# Editing a minibinder against a Rhodococcus IclR-type protein

The surface this binder covers is mostly helical, with aromatic and other nonpolar side chains set among charged ones. It belongs to an HTH iclR-type domain-containing protein from Rhodococcus. All structures and binding outcomes here are computed, not measured.

Target sequence: MDTIDHKAVAALDAAAARRRVADLDVLRAVAEANAAHITQRVIHEHLGISQPTIHRMLRTVLENPALLDRTPTEVIDRRTAGQISDTEMMQVLLDWTFTFGHVPVSGDISADAYEPGSWDEIERAYYRGLLTDDEISRLMERNKDALQQAARSA

Starting minibinder, 90 residues: MKLEEFNKLLKEVNEGDLEKSPEGDKKLHEVMVQYHKFLKFFYQKYPEQEPLILKNGIKFSKEALAKDLKEVGIDYEELYKEFEEYEKNN

Here is the predicted structure of the unmutated complex.
């Protein structure tokens, strides 16, 4: 088995992040074009995205406008893609007011909805290697009281 | 951090027994970091188990960890001992 090339893996992570950020940029551009009364046909002509796909994108945004909001995941992806610095990312994340998710006992309301801005986004990024040990440690120190309170409620 | 100390601190966090002091704050921080490092070790060893992490949210609970790991056929104490060895060598 070949030795893992960490530079090659980092390049894969950066490429994947660039793709996710580009998809988000396109979603926002489609929503803005629609709000400016540009037809789906014209959006298709400029982006090369099928009109049925554009329709689904707009319906999805209509049903969940928060998809257009900035999230901790986007900020981390922009850093991984090389668009913002480590310092810029950490400044944004350290000032972020996270939610600390508790799934309601019933699960019929919150279980079906992902809540953007949750601490789960930080955990997932860390487990995937997109945040360093030092980065998550600093975020946990900033949020230690909320984390302890969330742990007690579990 | 050794398993016995980790389990003790998790219990103290869940029961609110850590002192309001610089020493208590340091212990809280250390156990929270250790908890996340352990889960990172688990996820990287078993990448197919990613949904497990999302299912449980924030708990810092020995019981929740052991239950979730058992559901996928993994013994908590055995995995943590592997993690202890990993930390010694890294």
């Amino acid at each position: 088995m070949d030795t893992i090339d960490h530079k090659a893996v980092a390049a894969l992570d950066a490429a994947a992040a660039r793709r996710r950020v580009a998809d988000l940029d396109v979603l926002r551009a489609v929503a803005e074009a629609n709000a400016a009364h540009i037809t789906q046909r014209v959006i298709h002509e400029h982006l090369g995205i099928s009109q049925p796909t554009i329709h689904r994108m707009l319906r999805t945004v209509l049903e969940n406008p928060a998809l257009l909001d900035r999230t901790p995941t986007e900020v981390i992806d922009r850093r991984t893609a090389g668009q913002i610095s480590d310092t810029e990312m950490m400044q944004v994340l350290l000032d972020w007011t996270f939610t600390f998710g508790h799934v309601p006992v019933s699960g019929d309301i919150s279980a079906d909805a992902y809540e953007p801005g949750s601490w789960d986004e930080i955990e997932r990024a860390y487990y995937r290697g997109l945040l360093t040990d030092d980065e998550i440690s600093r975020l946990m120190e900033r949020n230690k009281d909320a984390l302890q309170q969330a742990a007690r409620s579990a | 951090m050794k398993l016995e100390e980790f389990n003790k601190l998790l219990k103290e966090v869940n029961e609110g027994d850590l002192e309001k002091s610089p020493e208590g704050d340091k212990k809280l921080h250390e156990v929270m970091v250790q908890y996340h490092k352990f889960l990172k070790f688990f996820y990287q060893k078993y990448p197919e188990q990613e949904p497990l992490i999302l299912k449980n949210g924030i708990k810092f609970s020995k019981e929740a960890l052991a239950k979730d790991l058992k559901e996928v056929g993994i013994d908590y104490e055995e995995l943590y001992k592997e993690f202890e060895e990993y930390e010694k060598n890294n």

## Trial 1: Lys37Ala and Lys59Ser

Might a variant with Lys37Ala and Lys59Ser bind the target more poorly than the starting design?

Prediction: Yes, far poorer binding is expected. Lys37, in binder helix 2, rests against target Asp133, while Ala37 only grazes target Tyr126. In a binder loop, Ser59 keeps little of the lysine's contact with target Ala154. Both replacements may be too short, and neither is kept.

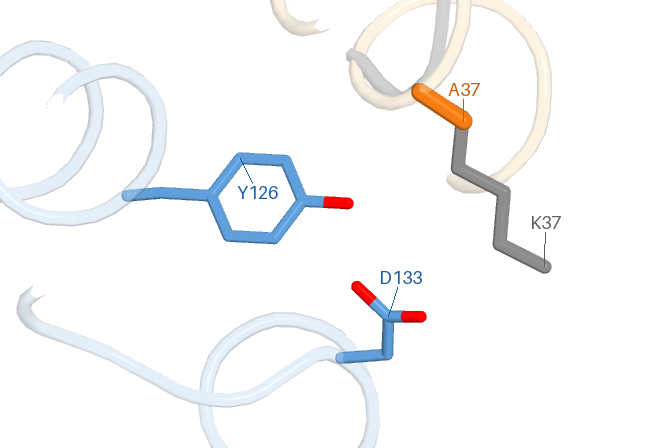
Lys37Ala near target Tyr126 and Asp133, with the old side chain gray, the new one orange and target residues blue. Dashes in these pictures mark polar contacts in a single prediction; the text follows the consensus of the predictions, so the two can differ.

## Trial 2: Tyr43Phe and Phe60Glu

Could Tyr43Phe with Phe60Glu boost affinity for the target?

Prediction: No, the pair likely reduces binding. Phe43 in helix 2 still lies against target Tyr127, but loop residue Glu60 loses the phenylalanine's contact with target Ala151, and the binder shifts. Trading a nonpolar ring for a charge may be the cost. The starting design stays.

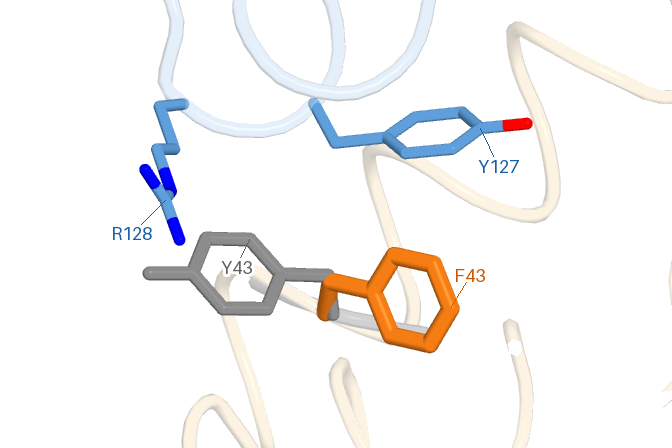
Tyr43Phe beside target Tyr127 and Arg128.

## Trial 3: Phe60Ile

Would Phe60Ile alone improve, impair or maintain binding?

Prediction: It likely impairs binding. Like glutamate, isoleucine fails to hold the contact with target Ala151. Nonpolar character alone seems insufficient without the ring's reach and shape, so the binder keeps Phe60.

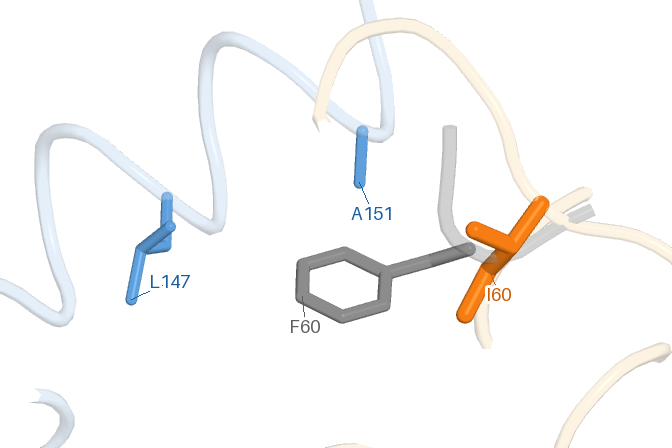
Phe60Ile near target Leu147 and Ala151.

## Trial 4: Ile58Asn

Does Ile58Asn compromise recognition of the target?

Prediction: No, modelled recognition improves. Ile58, in the binder loop, presses against target Glu123 and Ala150, whereas Asn58 only brushes target Glu123 and Ala151. Binder Leu52 gains contact with target Asp120. A polar amide may suit the acidic neighborhood better than a hydrocarbon does. This becomes the best design so far.

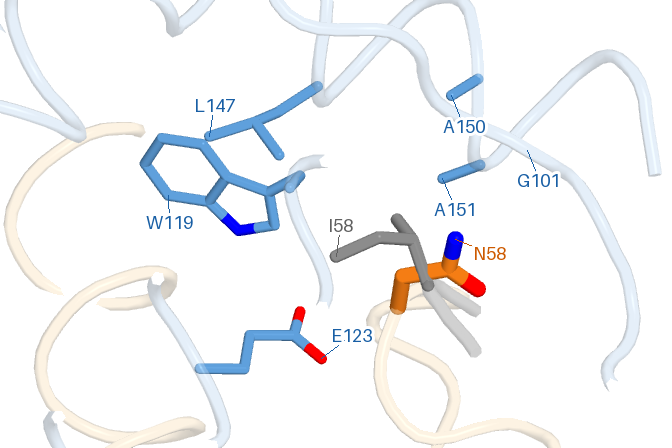
Ile58Asn among target residues including Glu123, Ala150 and Ala151.

## Trial 5: Met32Tyr and Lys55Leu

Do Met32Tyr and Lys55Leu strengthen or weaken the complex?

Prediction: They are expected to weaken it greatly. Met32 in helix 2 nestles among target Met140, Lys144 and Leu147, and Lys55 in helix 3 skims target Pro104 and Ser106. The edited binder cannot be placed reliably, so there are no new contacts to explain the loss. Both edits are dropped.

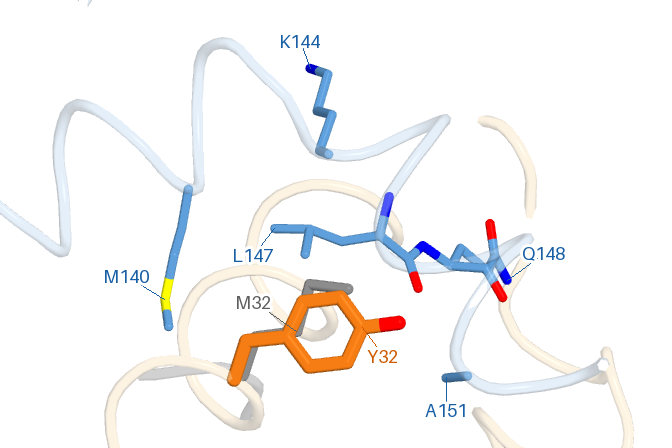
Met32Tyr among target residues including Met140, Lys144 and Leu147.

## Trial 6: Tyr43His and Ala64Lys

Might Tyr43His with Ala64Lys make for poorer binding?

Prediction: No; binding is expected to be better. His43 preserves the contact with target Tyr127, hydrogen-bonds to its backbone and reaches target Arg128, which also forms a salt bridge with binder Glu50. Position 64, in helix 4, has no lasting target contact before or after. The contacts point to histidine, though its effect is not isolated. Both edits join the best design so far.

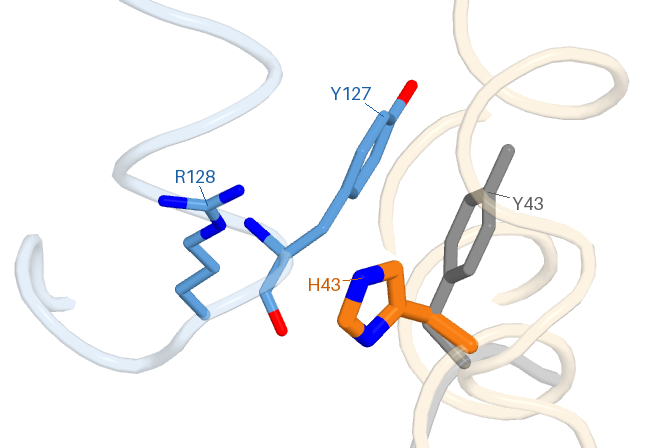
Tyr43His beside target Tyr127 and Arg128.

## Trial 7: Asp25Ser and His36Tyr

Could Asp25Ser and His36Tyr, both in helix 2, raise affinity?

Prediction: Yes, they likely boost binding. Ser25 replaces a salt bridge to target Lys144 with side-chain and backbone hydrogen bonds. Tyr36 trades a hydrogen bond to target Tyr127 for one to target Trp119, and its larger ring adds packing against target Trp119 and Ile136. The backbone of binder helix 1 also gains hydrogen bonds to target Gln148 and Arg152. Either edit could be responsible, and both are carried forward.

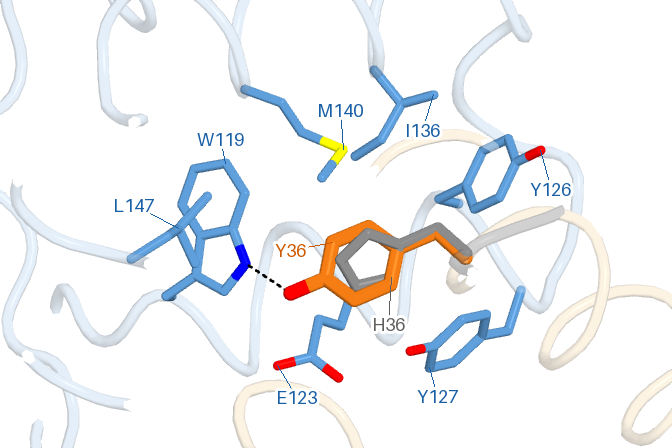
His36Tyr among target residues including Trp119, Glu123, Tyr126, Ile136 and Met140.

## Trial 8: His29Leu and Lys55Glu

Would His29Leu with Lys55Glu improve, impair or maintain binding?

Prediction: The pair likely impairs it severely. In helix 2, Leu29 still touches target Met140 and Glu141 but cannot make histidine's hydrogen bond to target Ser137. Position 55 has no settled target contact either way, which suggests that the lost polar bond matters. Neither edit is kept.

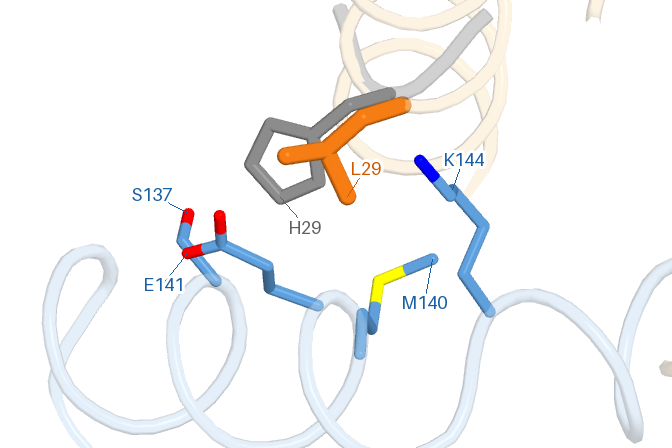
His29Leu near target Ser137, Met140, Glu141 and Lys144.

## Trial 9: Met32Trp and His43Gln

Do Met32Trp and His43Gln compromise recognition?

Prediction: No, computed recognition is about the same. Met32 touches target Leu147, and the larger Trp32 adds target Met140, Lys144 and Gln148. Gln43 stays against target Tyr127 but loses the bond to its backbone and the contact with target Arg128. Backbone bonds from binder Val13 and Asn14 also disappear. Gains and losses may cancel, and the best design so far stands.

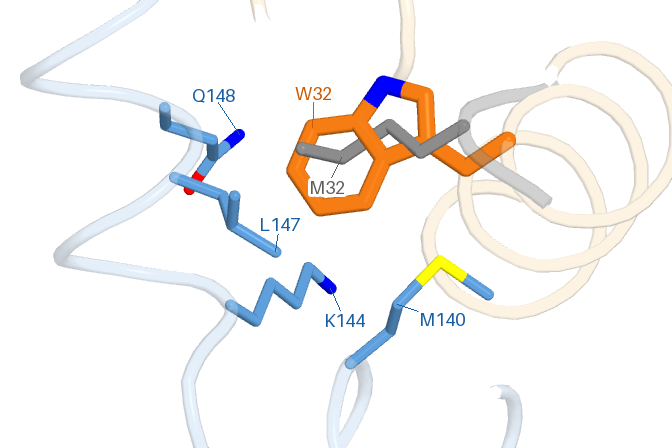
Met32Trp near target Met140, Lys144, Leu147 and Gln148.

## Trial 10: Gly57Arg

Does Gly57Arg strengthen or weaken the complex?

Prediction: It weakens the modelled complex. Gly57 in helix 3 hardly meets target Glu123 and Tyr127, while Arg57 lies against that glutamate and forms a salt bridge with target Asp120. However, binder Leu54 loses target Glu123 and Arg124, and binder Tyr36 loses its packing with target Trp119. The added bulk may unsettle these contacts, and glycine stays.

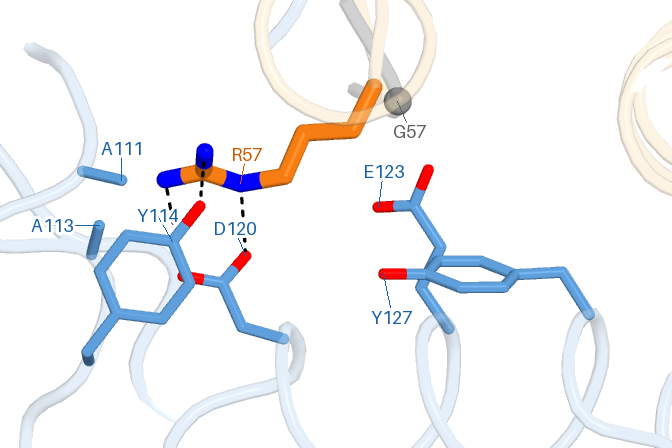
Gly57Arg among target residues including Asp120, Glu123 and Tyr127.

## Trial 11: Leu39Phe and Glu50Thr

Might a variant with Leu39Phe and Glu50Thr bind more poorly?

Prediction: Yes, poorer binding is expected. Phe39 in helix 2 meets target Tyr127 as leucine does. In helix 3, short, neutral Thr50 gives up the salt bridge to target Arg128, and binder His43 loses its bond to the target backbone. The missing charge is a plausible cause, though untested alone. Both edits are discarded.

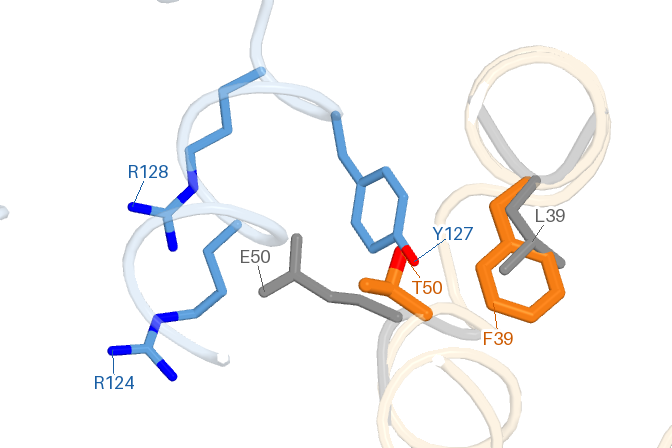
Glu50Thr and Leu39Phe near target Arg124, Tyr127 and Arg128.

## Trial 12: Glu19Asp and Leu28Glu

Could Glu19Asp with Leu28Glu boost affinity?

Prediction: No, binding likely stays level. The shorter Asp19, in a binder loop, loses a hydrogen bond to target Gln148. In helix 2, Leu28 leans on target Lys144 and Gln148, whereas Glu28 hydrogen-bonds to that glutamine and pairs with target Arg152. Binder Val13 and Asn14 lose their backbone bonds to this arginine, so the exchange appears even. Neither edit is adopted.

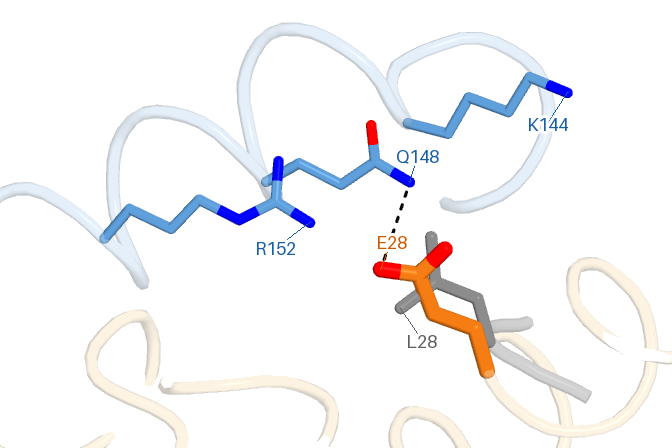
Leu28Glu near target Lys144, Gln148 and Arg152.

## Trial 13: His29Tyr

Would His29Tyr improve, impair or maintain binding?

Prediction: It likely impairs binding greatly. Tyr29 lies against target Glu141 and Lys144, giving up histidine's bond to target Ser137 and contact with target Met140. Binder Ser25 and His43 also lose hydrogen bonding. Tyrosine has a polar group, but its longer ring probably positions it poorly. His29 stays.

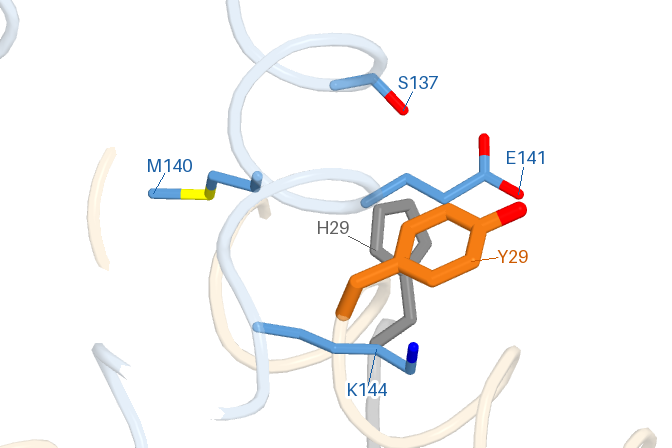
His29Tyr near target Ser137, Met140, Glu141 and Lys144.

## Trial 14: His29Trp and Glu50Gln

Do His29Trp and Glu50Gln compromise recognition?

Prediction: Yes, recognition is expected to suffer. Trp29 touches target Ser137 and Glu141 without histidine's hydrogen bond, and Gln50 turns the salt bridge with target Arg128 into a hydrogen bond. Either loss could contribute, and neither edit is kept.

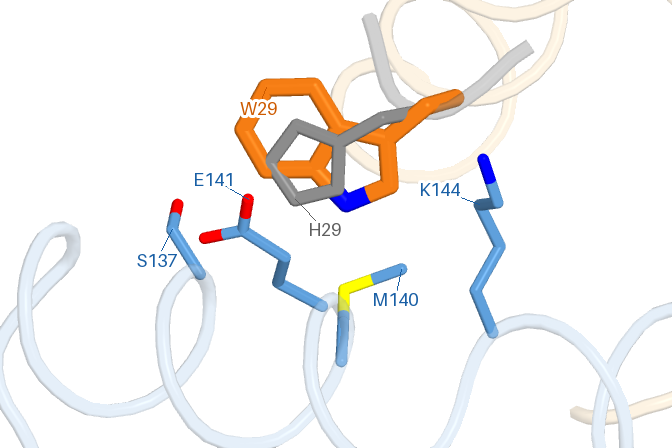
His29Trp near target Ser137, Met140, Glu141 and Lys144.

## Trial 15: Met32Trp and Lys40Phe

Do Met32Trp and Lys40Phe strengthen or weaken the complex?

Prediction: They are expected to weaken it sharply. Beforehand, Met32 touches target Leu147, and Lys40 in helix 2 lies along target Tyr126 and Tyr127. Afterward, no trustworthy arrangement emerges. Since Trp32 is tolerated alongside His43Gln, suspicion falls on the rigid, uncharged Phe40 or on the combination. Both edits are dropped.

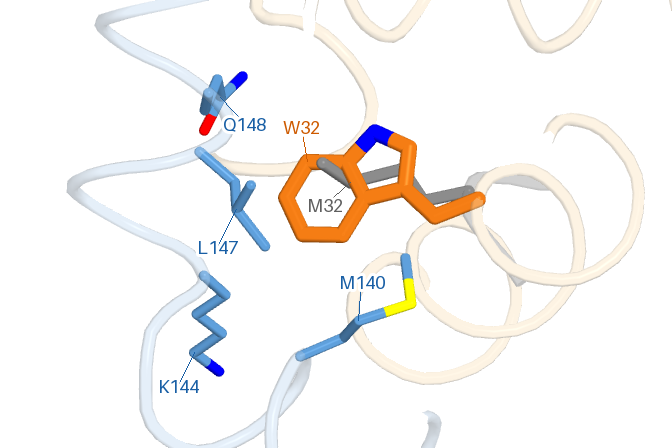
Met32Trp beside target Met140, Lys144, Leu147 and Gln148.

## What this target wants from a binder

The best design overall comes from trial 7 and carries Asp25Ser, His36Tyr, Tyr43His, Ile58Asn and Ala64Lys. It is predicted to bind far better than the start, with a confidently modelled interface.

Final sequence: MKLEEFNKLLKEVNEGDLEKSPEGSKKLHEVMVQYYKFLKFFHQKYPEQEPLILKNGNKFSKEKLAKDLKEVGIDYEELYKEFEEYEKNN

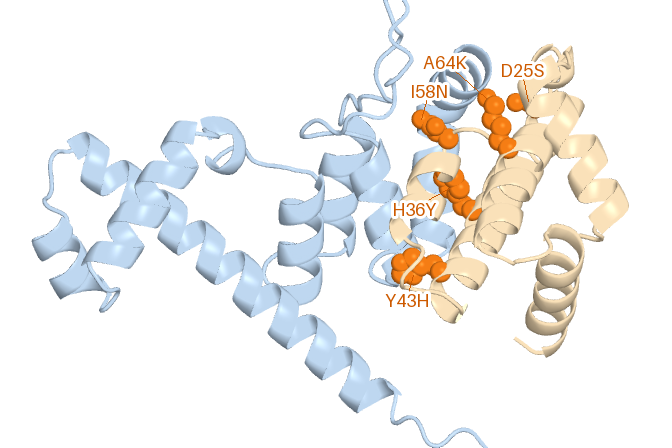
The final complex, with the target pale blue, the binder pale orange and side chains that differ from the start as orange spheres.

The predictions favor an interface built on binder helix 2. His29 bonds to target Ser137, and every variant replacing it fares worse. Tyr36 fits among target Trp119, Ile136 and Met140, while Leu39, Lys40 and His43 gather around target Tyr127. Small, polar Ser25 meets target Lys144, and flexible, nonpolar Met32 meets target Leu147.

Elsewhere on the binder, the predictions favor an acid at position 50 facing target Arg128, glycine over arginine at 57, polar asparagine over isoleucine at 58, and an aromatic ring at 60, which ends up against target Met140 and Leu147.

They disfavor shortening binder Lys37 and Lys59 together, pairing Met32Tyr with Lys55Leu, and pairing Met32Trp with Lys40Phe. Preferences drawn from paired edits remain tentative for each position. New salt bridges bring no predicted gain in the trials where existing contacts are lost alongside them.